# Designing an antibody Fv against FosA

The target is glutathione transferase FosA from Chlorobiaceae: MRRPKLTGINQITLRVNDMRVAEEFYVELLGFHVDRRAGANIVYLRINSDLLVLVKAETPGMAESRDIRVDHFGFRLSTDVEVDDAAAFLEDQGVHMVTRPANRREGRAFFVMDPDGNLVEFYSMKSRGSEAPQEIDTTSAARQAAEVRKSLSSESEQPKPRRSRK

The starting Fv, with VH and VL each numbered sequentially, is: VH: QVQLQQSGAEVKKPGESLKISCEASGYDLPNFRIGWVRQMPGKGLEWMGIIYLKDLETRYSPPFQGQVTITADRSITTAYLEWSSLKASDTAMYYCARRPGFGLNPQINPWGQGTLVTVSS VL: DIQMTQSPDSLAVSLGERATINCESSQTLLNPSTGFNLLAWYQQKPGQPPKLLISWAFNRASGVPDRFSGSGSGTSFTLTISSLQAEDVAVYYCQQLYSDPLTFGQGTRLEIK

Predicted structure:
């Protein structure tokens, strides 16, 4: 009996409410390449071997139905300078900045919201040269993300069910 | 950093035409909208309309539909606000402002410095 | 059209005290797809263009001091200045960006008492 011979994490699939808006973010701003399309409702995006699939929601997604078990996902940049440059670019393009670049034990990071309210991290990692790598402070990144989601949930808390008298 | 530079103040008479400009600089991508806002003397802000620079689609607030024309020249990243026949009631400060992308984005920023239009006999 | 009503029309507050400005919309500004409220707050000082303070009802724009905060959801929103400074004398506007035509509140003039 053998364990599966996995070669990596290959893809993430996102349900999107407006494909044109999602492509503006991922293709035009972030530079993902369109690998292929499956009709109007599915777009396969790629950077190197990483696959990001956008699937048009059948009905507009509801904030109350969002799966909180996926806290966020991230895109890695080569250097701290590139993290700062990316943050400046995205803010200038009107992206929803959740946090601005800050140092952490292992490198530098910031968070944004994508058009559908997904929390997205941009980060760099310290060199692994002759210095022993420091412990990655995943608690700090996780706490920042949790604080953002707690703030958005509290401020964007879904309205109580309203009487249908319109 | 993105900046919006508006054309200078105008003094006009009723019945004259006018075209004022809003030039965007510091952009790498034309994926944004330019809106126009009127502020009559001593009054609040009024949204007039908007143009998406990528496809030149325009939308007007109802009071301004048919009263002004919003256009743009993509080659110089400039939006325009035009009157074919000015009225004294058009005397106001006019601002342009950027709305990012074409989605539901509430970040109207930056704003131009404003263009004062004075229409009097 | 979505009507935006601010209260009060004018407000005088002592230096260092809290200032509170309310904004009410005739329809919900909550995007059910994202959970975000499509509301912004602006500050306009005399002779200057409006300056974005807050977007998405809560999100402070870059360079805006921490004493400014936004709250509320749906149809009722609040801008709070926790400790008024002299430079905060201005007219404050809310704006809905939920649907066309975009509309502003009538403005709230804030002065030092």
């Amino acid at each position: 009996m053998r364990r599966p011979k996995l070669t990596g994490i290959n893809q993430i699939t996102l349900r999107v409410n407006d494909m044109r808006v999602a492509e503006e973010f991922y293709v035009e701003l972030l530079g993902f390449h369109v690998d292929r399309r499956a009709g109007a409702n599915i777009v396969y995006l790629r950077i190197n071997s990483d696959l990001l699939v956008l699937v048009k929601a059948e009905t507009p997604g509801m904030a109350e139905s969002r799966d909180i078990r996926v806290d966020h996902f991230g895109f890695r940049l080569s250097t701290d300078v590139e993290v700062d440059d990316a943050a400046a670019f995205l803010e200038d393009q009107g992206v929803h900045m959740v946090t601005r670049p800050a140092n952490r034990r292992e490198g530098r990071a910031f968070f944004v919201m994508d058009p559908d309210g997904n929390l997205v991290e941009f980060y760099s990692m310290k060199s692994r040269g002759s210095e022993a790598p420091q412990e990655i402070d995943t608690t700090s990144a996780a706490r920042q993300a949790a604080e953002v989601r707690k703030s958005l949930s509290s401020e964007s808390e879904q309205p109580k069910p309203r009487r249908s008298r319109k | 950093q993105v900046q919006l530079q508006q054309s200078g103040a105008e003094v006009k008479k009723p019945g004259e035409s006018l075209k004022i400009s809003c030039e965007a600089s510091g952009y790498d991508l034309p994926n944004f909208r330019i809106g126009w806002v009127r502020q009559m003397p001593g009054k609040g802000l009024e949204w007039m309309g908007i143009i998406y620079l990528k496809d030149l689609e325009t939308r007007y607030s109802p009071p301004f539909q048919g009263q002004v024309t919003i256009t743009a020249d993509r080659s110089i990243t400039t939006a325009y606000l035009e009157w074919s026949s000015l009225k004294a009631s058009d005397t106001a400060m006019y601002y342009c402002a950027r709305r990012p992308g074409f989605g539901l984005n509430p970040q109207i920023n930056p704003w131009g410095q404003g263009t004062l239009v004075t229409v009097s006999s | 059209d979505i009507q935006m009503t601010q209260s009060p029309d004018s407000l005088a507050v002592s230096l260092g005290e809290r200032a509170t400005i309310n904004c009410e919309s005739s329809q919900t500004l909550l995007n059910p797809s994202t959970g975000f409220n499509l509301l912004a707050w602006y500050q306009q000082k005399p002779g200057q263009p409006p300056k974005l303070l807050i977007s998405w009802a809560f999100n402070r724009a870059s360079g805006v001091p921490d004493r400014f905060s936004g709250s509320g959801s749906g149809t009722s929103f609040t801008l709070t200045i926790s400790s008024l400074q002299a430079e905060d004398v201005a007219v404050y506007y809310c704006q809905q960006l939920y649907s066309d035509p975009l509309t502003f509140g009538q403005g709230t003039r804030l002065e030092i008492k």

All structures and binding effects here, however believable, are computed predictions rather than measurements.

## Trial 1: VH D28->W + VH R98->Y + VH Q107->M + VL S33->N

VH D28 grazes target F89, while VH R98, VH Q107 and VL S33 hydrogen-bond to the target backbone at D92, G94 and G61, respectively. Replacing all four is predicted to bind far worse, so the starting design remains the incumbent. No reliable pose emerges. Lost hydrogen bonds may be responsible, but no single substitution can be blamed.

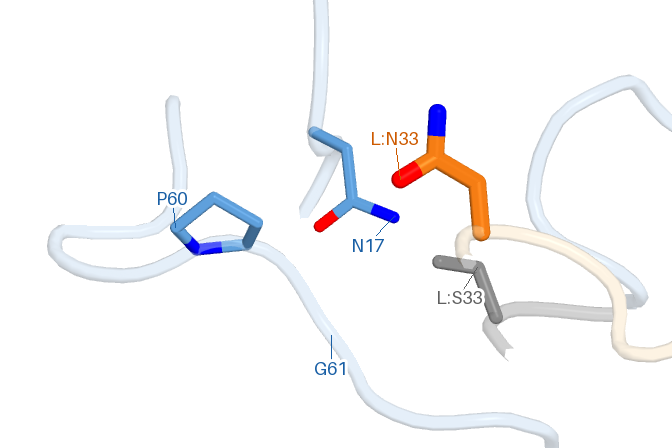
VL S33->N near target N17, P60 and G61, with the old side chain gray, the new one orange and target residues blue. In every panel, a dashed line is a polar contact in that particular model; the description keeps to bonds found in a majority of the models.

## Trial 2: VL S33->H + VL F58->H

VL S33 bonds to target G61, and VL F58 has no lasting contact. The variant is a better predicted binder and becomes the incumbent. VL H33 keeps a bond to G61 and rests against target P60, while VL H58 meets target E155. Either new contact could explain the gain.

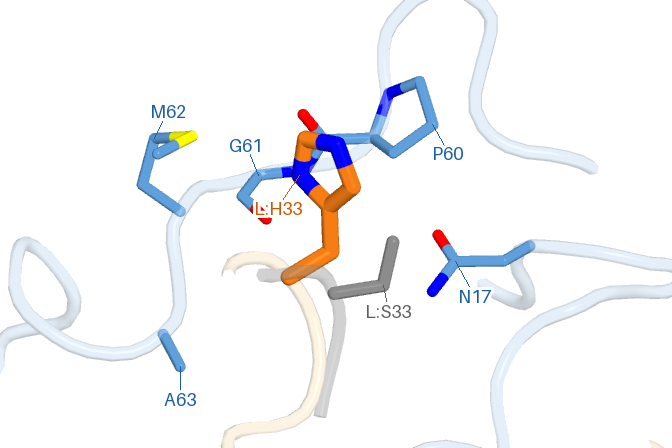
VL S33->H beside target N17 and P60 through A63.

## Trial 3: VH Y52->D + VH F102->Y + VL G35->Y + VL H58->I

VH Y52 hydrogen-bonds to target E24, and VH F102 lies against target L29 and V95. VL G35 brushes target A63 and S156, and VL H58 contacts target E155. These substitutions are expected to hurt and are dropped.

The pose shifts. VH D52 loses the E24 bond, VH Y102 moves to target R20 and E24, and VL I58 scarcely reaches E155. VL Y35 gains contact with target A63 and E64, apparently too little to compensate.

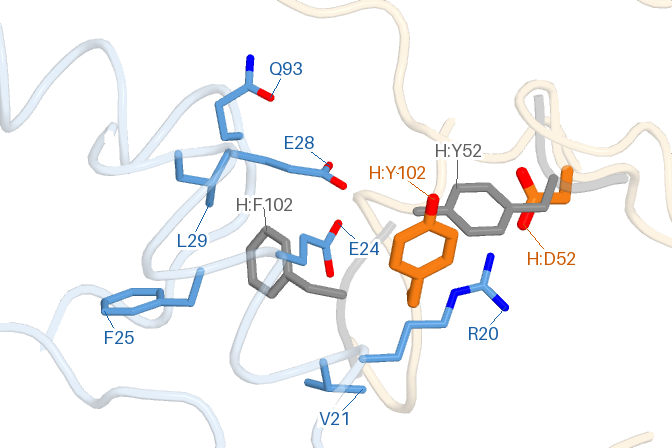
VH F102->Y + VH Y52->D near target R20, E24, E28 and L29.

## Trial 4: VH L104->V

VH L104 makes no stable contact with the target. Predicted binding is essentially unchanged with valine, and the incumbent stays. Valine finds no partner either, which may explain the tolerance, though VH L29 and VH F102 add some packing.

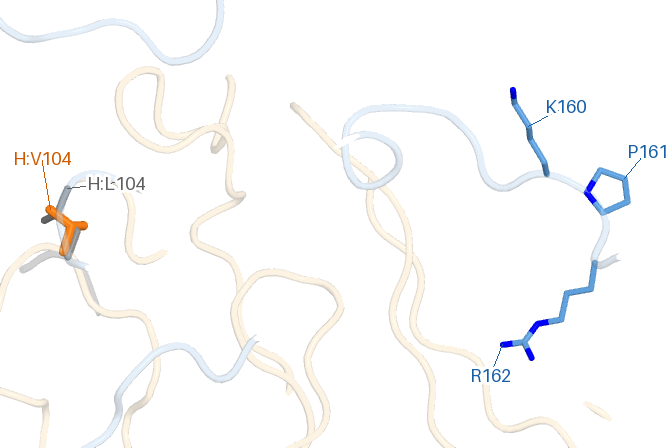
VH L104->V with target K160, P161 and R162.

## Trial 5: VH Y52->Q + VH P100->R

VH Y52 bonds to target E24, and VH P100 sits against target Q93 and G94. The result is a much poorer predicted binder and is discarded. It cannot be placed confidently on the target. Arginine may crowd the proline's site or loosen CDR-H3, though losing the tyrosine could also matter.

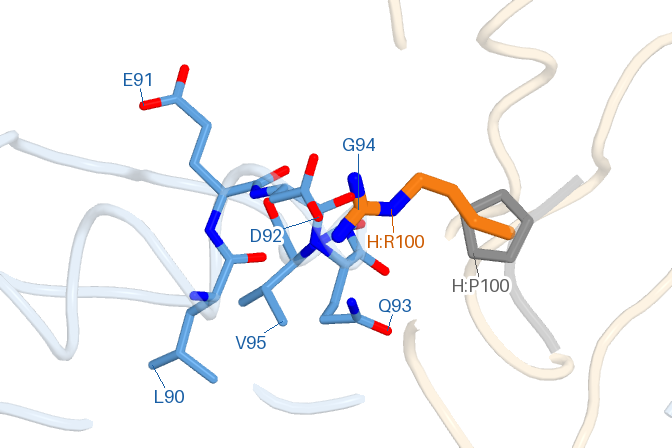
VH P100->R overlaid on the incumbent's pose, beside target L90 through V95.

## Trial 6: VH L104->G

This time VH L104, still without a steady partner, loses its side chain entirely. The variant is predicted to bind worse, so leucine stays. The pose moves, breaking the bonds from VH Y52 to target E24 and VH Q107 to target G94, although VH R98 gains a salt bridge to target D92. Since valine is tolerated, glycine probably makes the loop too flexible.

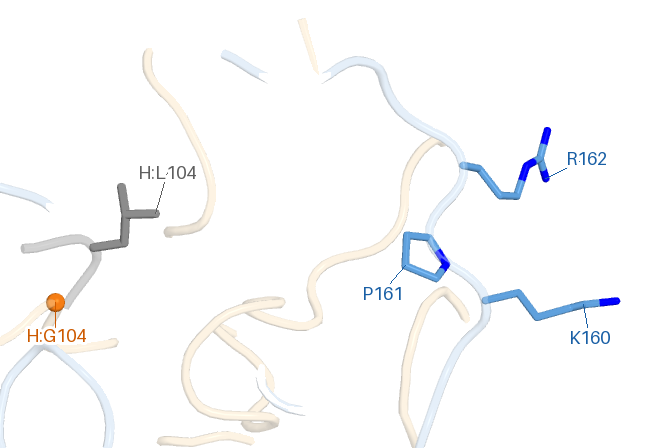
VH L104->G with target K160, P161 and R162.

## Trial 7: VL A61->K

VL A61, in CDR-L2, only skims target R100. Lysine is expected to help, and it joins the incumbent. It makes just glancing contact with target E91 and R100. Elsewhere, VH R98 gains a salt bridge to target D92 and VH N105 bonds to target Q93, while hydrogen bonds to target G94 are lost. Attraction to the acidic E91 is plausible, but the contacts do not clearly explain the gain.

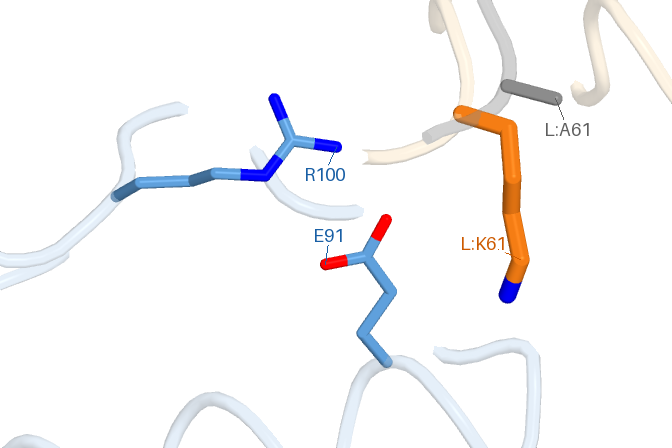
VL A61->K near target E91 and R100.

## Trial 8: VH N31->D + VL H33->G

VH N31 lightly touches target E28, while VL H33 engages target P60, G61 and R66. Predicted binding is far worse, and neither substitution is kept. In the shifted pose, VL G33 has only a backbone bond to target N17, VH D31 approaches the like-charged target E24, and VH K54 loses its salt bridge to target E28. The lost contacts may matter, but the two substitutions' effects cannot be separated here.

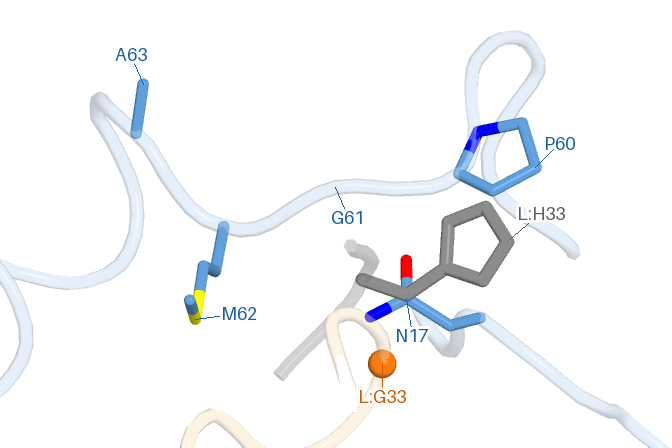
VL H33->G beside target N17 and P60 through A63.

## Trial 9: VH L29->E + VH N31->G + VL G35->K + VL W56->F

VH L29 nestles against target L29 and F89. VL W56 leans on target H96 and bonds to the backbone of target G94, while VH N31 and VL G35 make only faint contacts. The set is expected to hurt badly, leaving the incumbent in place. No dependable pose is found, perhaps because a charge enters a hydrophobic contact and phenylalanine lacks tryptophan's hydrogen-bond donor.

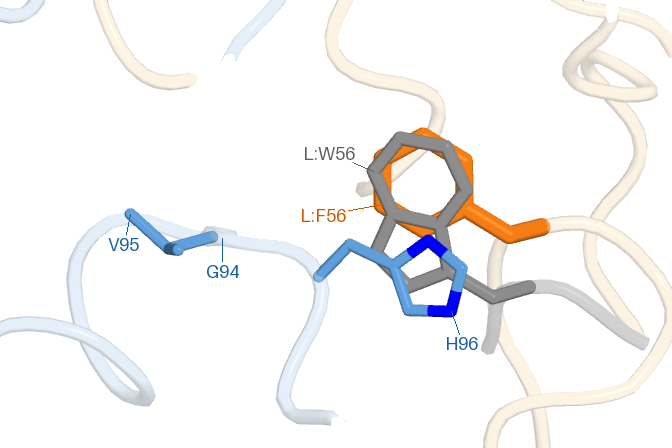
VL W56->F near target G94, V95 and H96.

## Trial 10: VH F102->Y

VH F102 contacts the hydrophobic target residues L29 and V95. Adding a hydroxyl makes little difference to predicted binding, so phenylalanine remains. Tyrosine instead hydrogen-bonds to target R20 and, through its backbone, to target E24. This looks like an even trade of nonpolar contacts for polar ones.

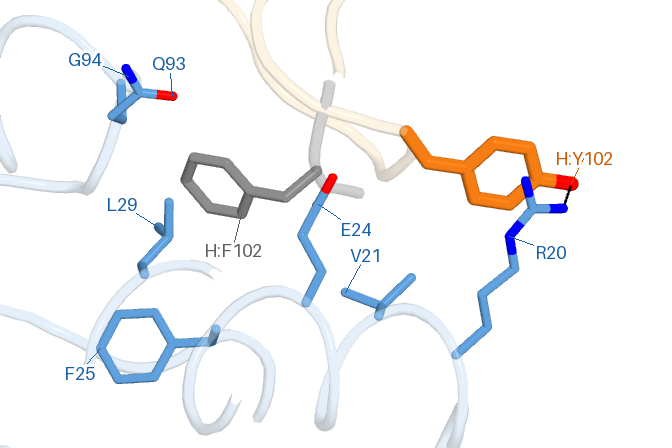
VH F102->Y among target R20, E24, F25 and L29.

## Trial 11: VH R98->V

VH R98 holds target D92 through a salt bridge and a bond to its backbone. With valine, the design is predicted to bind far worse, and arginine is retained. Valine has no steady contact, the pose shifts, and the salt bridge from VH K54 to target E28 disappears too. The long, charged arginine probably anchors the wider interface.

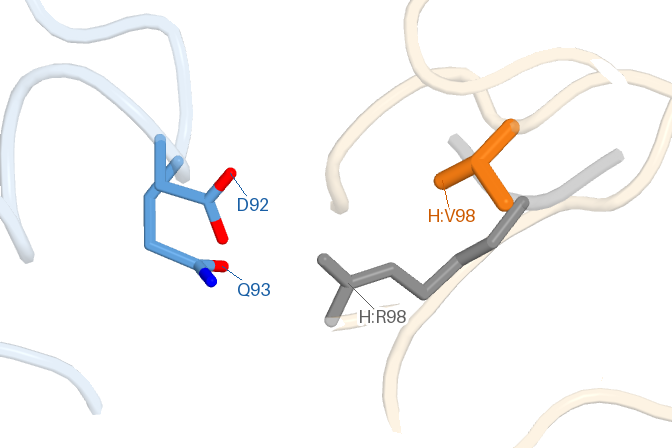
VH R98->V near target D92 and Q93.

## Trial 12: VH N31->D + VL H33->S + VL N59->T + VL L97->G

VH N31 grazes target E28, and VL H33 contacts target P60, G61 and R66. VL N59 bonds to the backbone of target M97, while VL L97 has no regular partner. Together the substitutions give a better predicted binder, the new incumbent.

The restored VL S33 bonds to target N17, A63 and R66. VL T59 makes only light contacts and VL G97 no steady ones. VH D31 again sits near target E24, but VH R33 now forms a salt bridge with that glutamate, possibly offsetting the repulsion. VH R98 gives up its salt bridge to target D92 and engages target Q93. No substitution can take the credit alone.

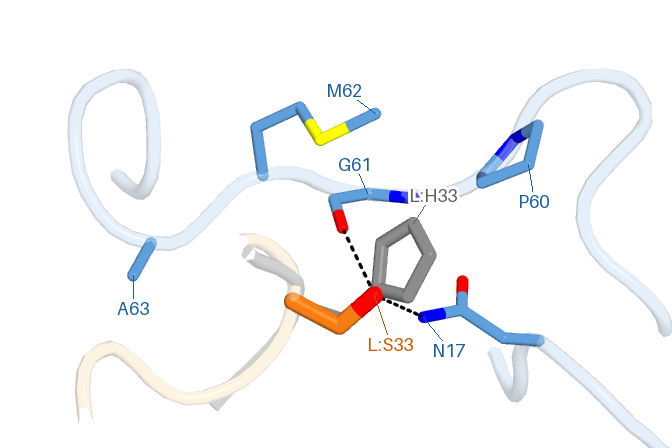
VL H33->S beside target N17 and P60 through A63.

## Trial 13: VH G101->A + VH F102->Y + VL R60->K + VL S62->G

VH G101 brushes target E24, and VH F102 now sits among target E24, F25, L29, Q93 and V95. VL R60 and VL S62 bond through their backbones to target R100 and E91, respectively. This combination is expected to hurt greatly and is set aside.

Both VL backbone bonds survive, and VH A101 still only brushes E24. However, VL G62 loses serine's packing against R100, VH Y102 leaves F25, Q93 and V95 for target E28, and VH R98 lets go of Q93. Disruption around CDR-H3 is a plausible cause.

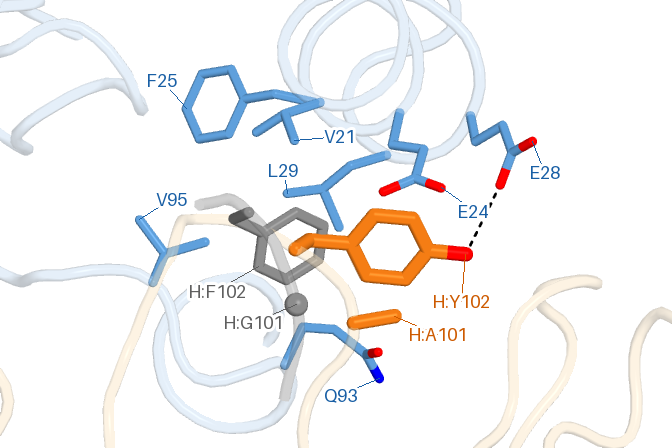
VH F102->Y + VH G101->A near target E24, F25, E28, L29 and V95.

## Trial 14: VL S33->V + VL S62->K

VL S33 bonds to target N17, A63 and R66, and VL S62 contacts target E91 and R100. The pair yields a far poorer predicted binder, so the incumbent holds. VL V33 keeps only the R66 bond, VL K62 lies against E91 instead of R100, and VH R98 loses contacts with target Q93 as the pose moves. Valine's lack of a hydroxyl may contribute, though the lysine could too.

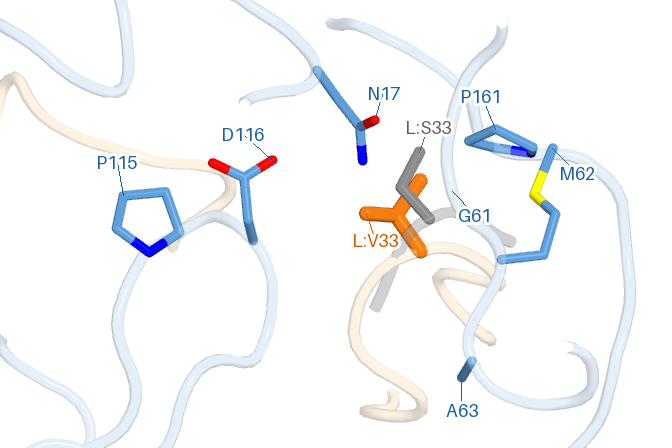
VL S33->V near target N17, G61, A63 and D116.

## The resulting design

The best design overall comes from trial 12 and is predicted to bind far better than the start. It carries VH N31->D + VL F58->H + VL N59->T + VL A61->K + VL L97->G.

Its sequence is: VH: QVQLQQSGAEVKKPGESLKISCEASGYDLPDFRIGWVRQMPGKGLEWMGIIYLKDLETRYSPPFQGQVTITADRSITTAYLEWSSLKASDTAMYYCARRPGFGLNPQINPWGQGTLVTVSS VL: DIQMTQSPDSLAVSLGERATINCESSQTLLNPSTGFNLLAWYQQKPGQPPKLLISWAHTRKSGVPDRFSGSGSGTSFTLTISSLQAEDVAVYYCQQGYSDPLTFGQGTRLEIK

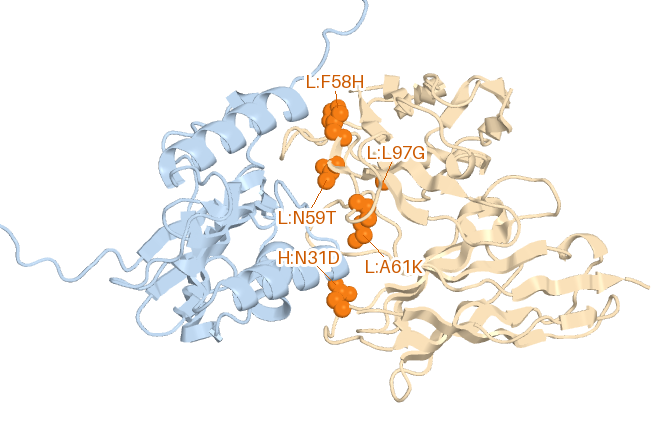
The final complex, with the target pale blue, the binder pale orange and side chains that differ from the start as orange spheres.

## What FosA wants from a binder

The predictions favor basic side chains facing the target's acidic patches. Single substitutions support arginine at VH 98, beside target D92 and Q93, and lysine at VL 61, which ends up salt-bridged to target E91. VH R33 and VH K54 likewise pair with target E24 and E28.

The modelled packing relies on an aromatic ring at VH 102, on VH L29 against target L29, and on VL F36 and VL W56 around target H96. The improved designs have serine or histidine at VL 33, though that position is never changed alone.

The predictions argue against valine at VH 98 and glycine at VH 104. Less certainly, because these changes come in groups, they also disfavor glycine or valine at VL 33 and replacing VH L29, VH Y52, VH P100 or VL W56.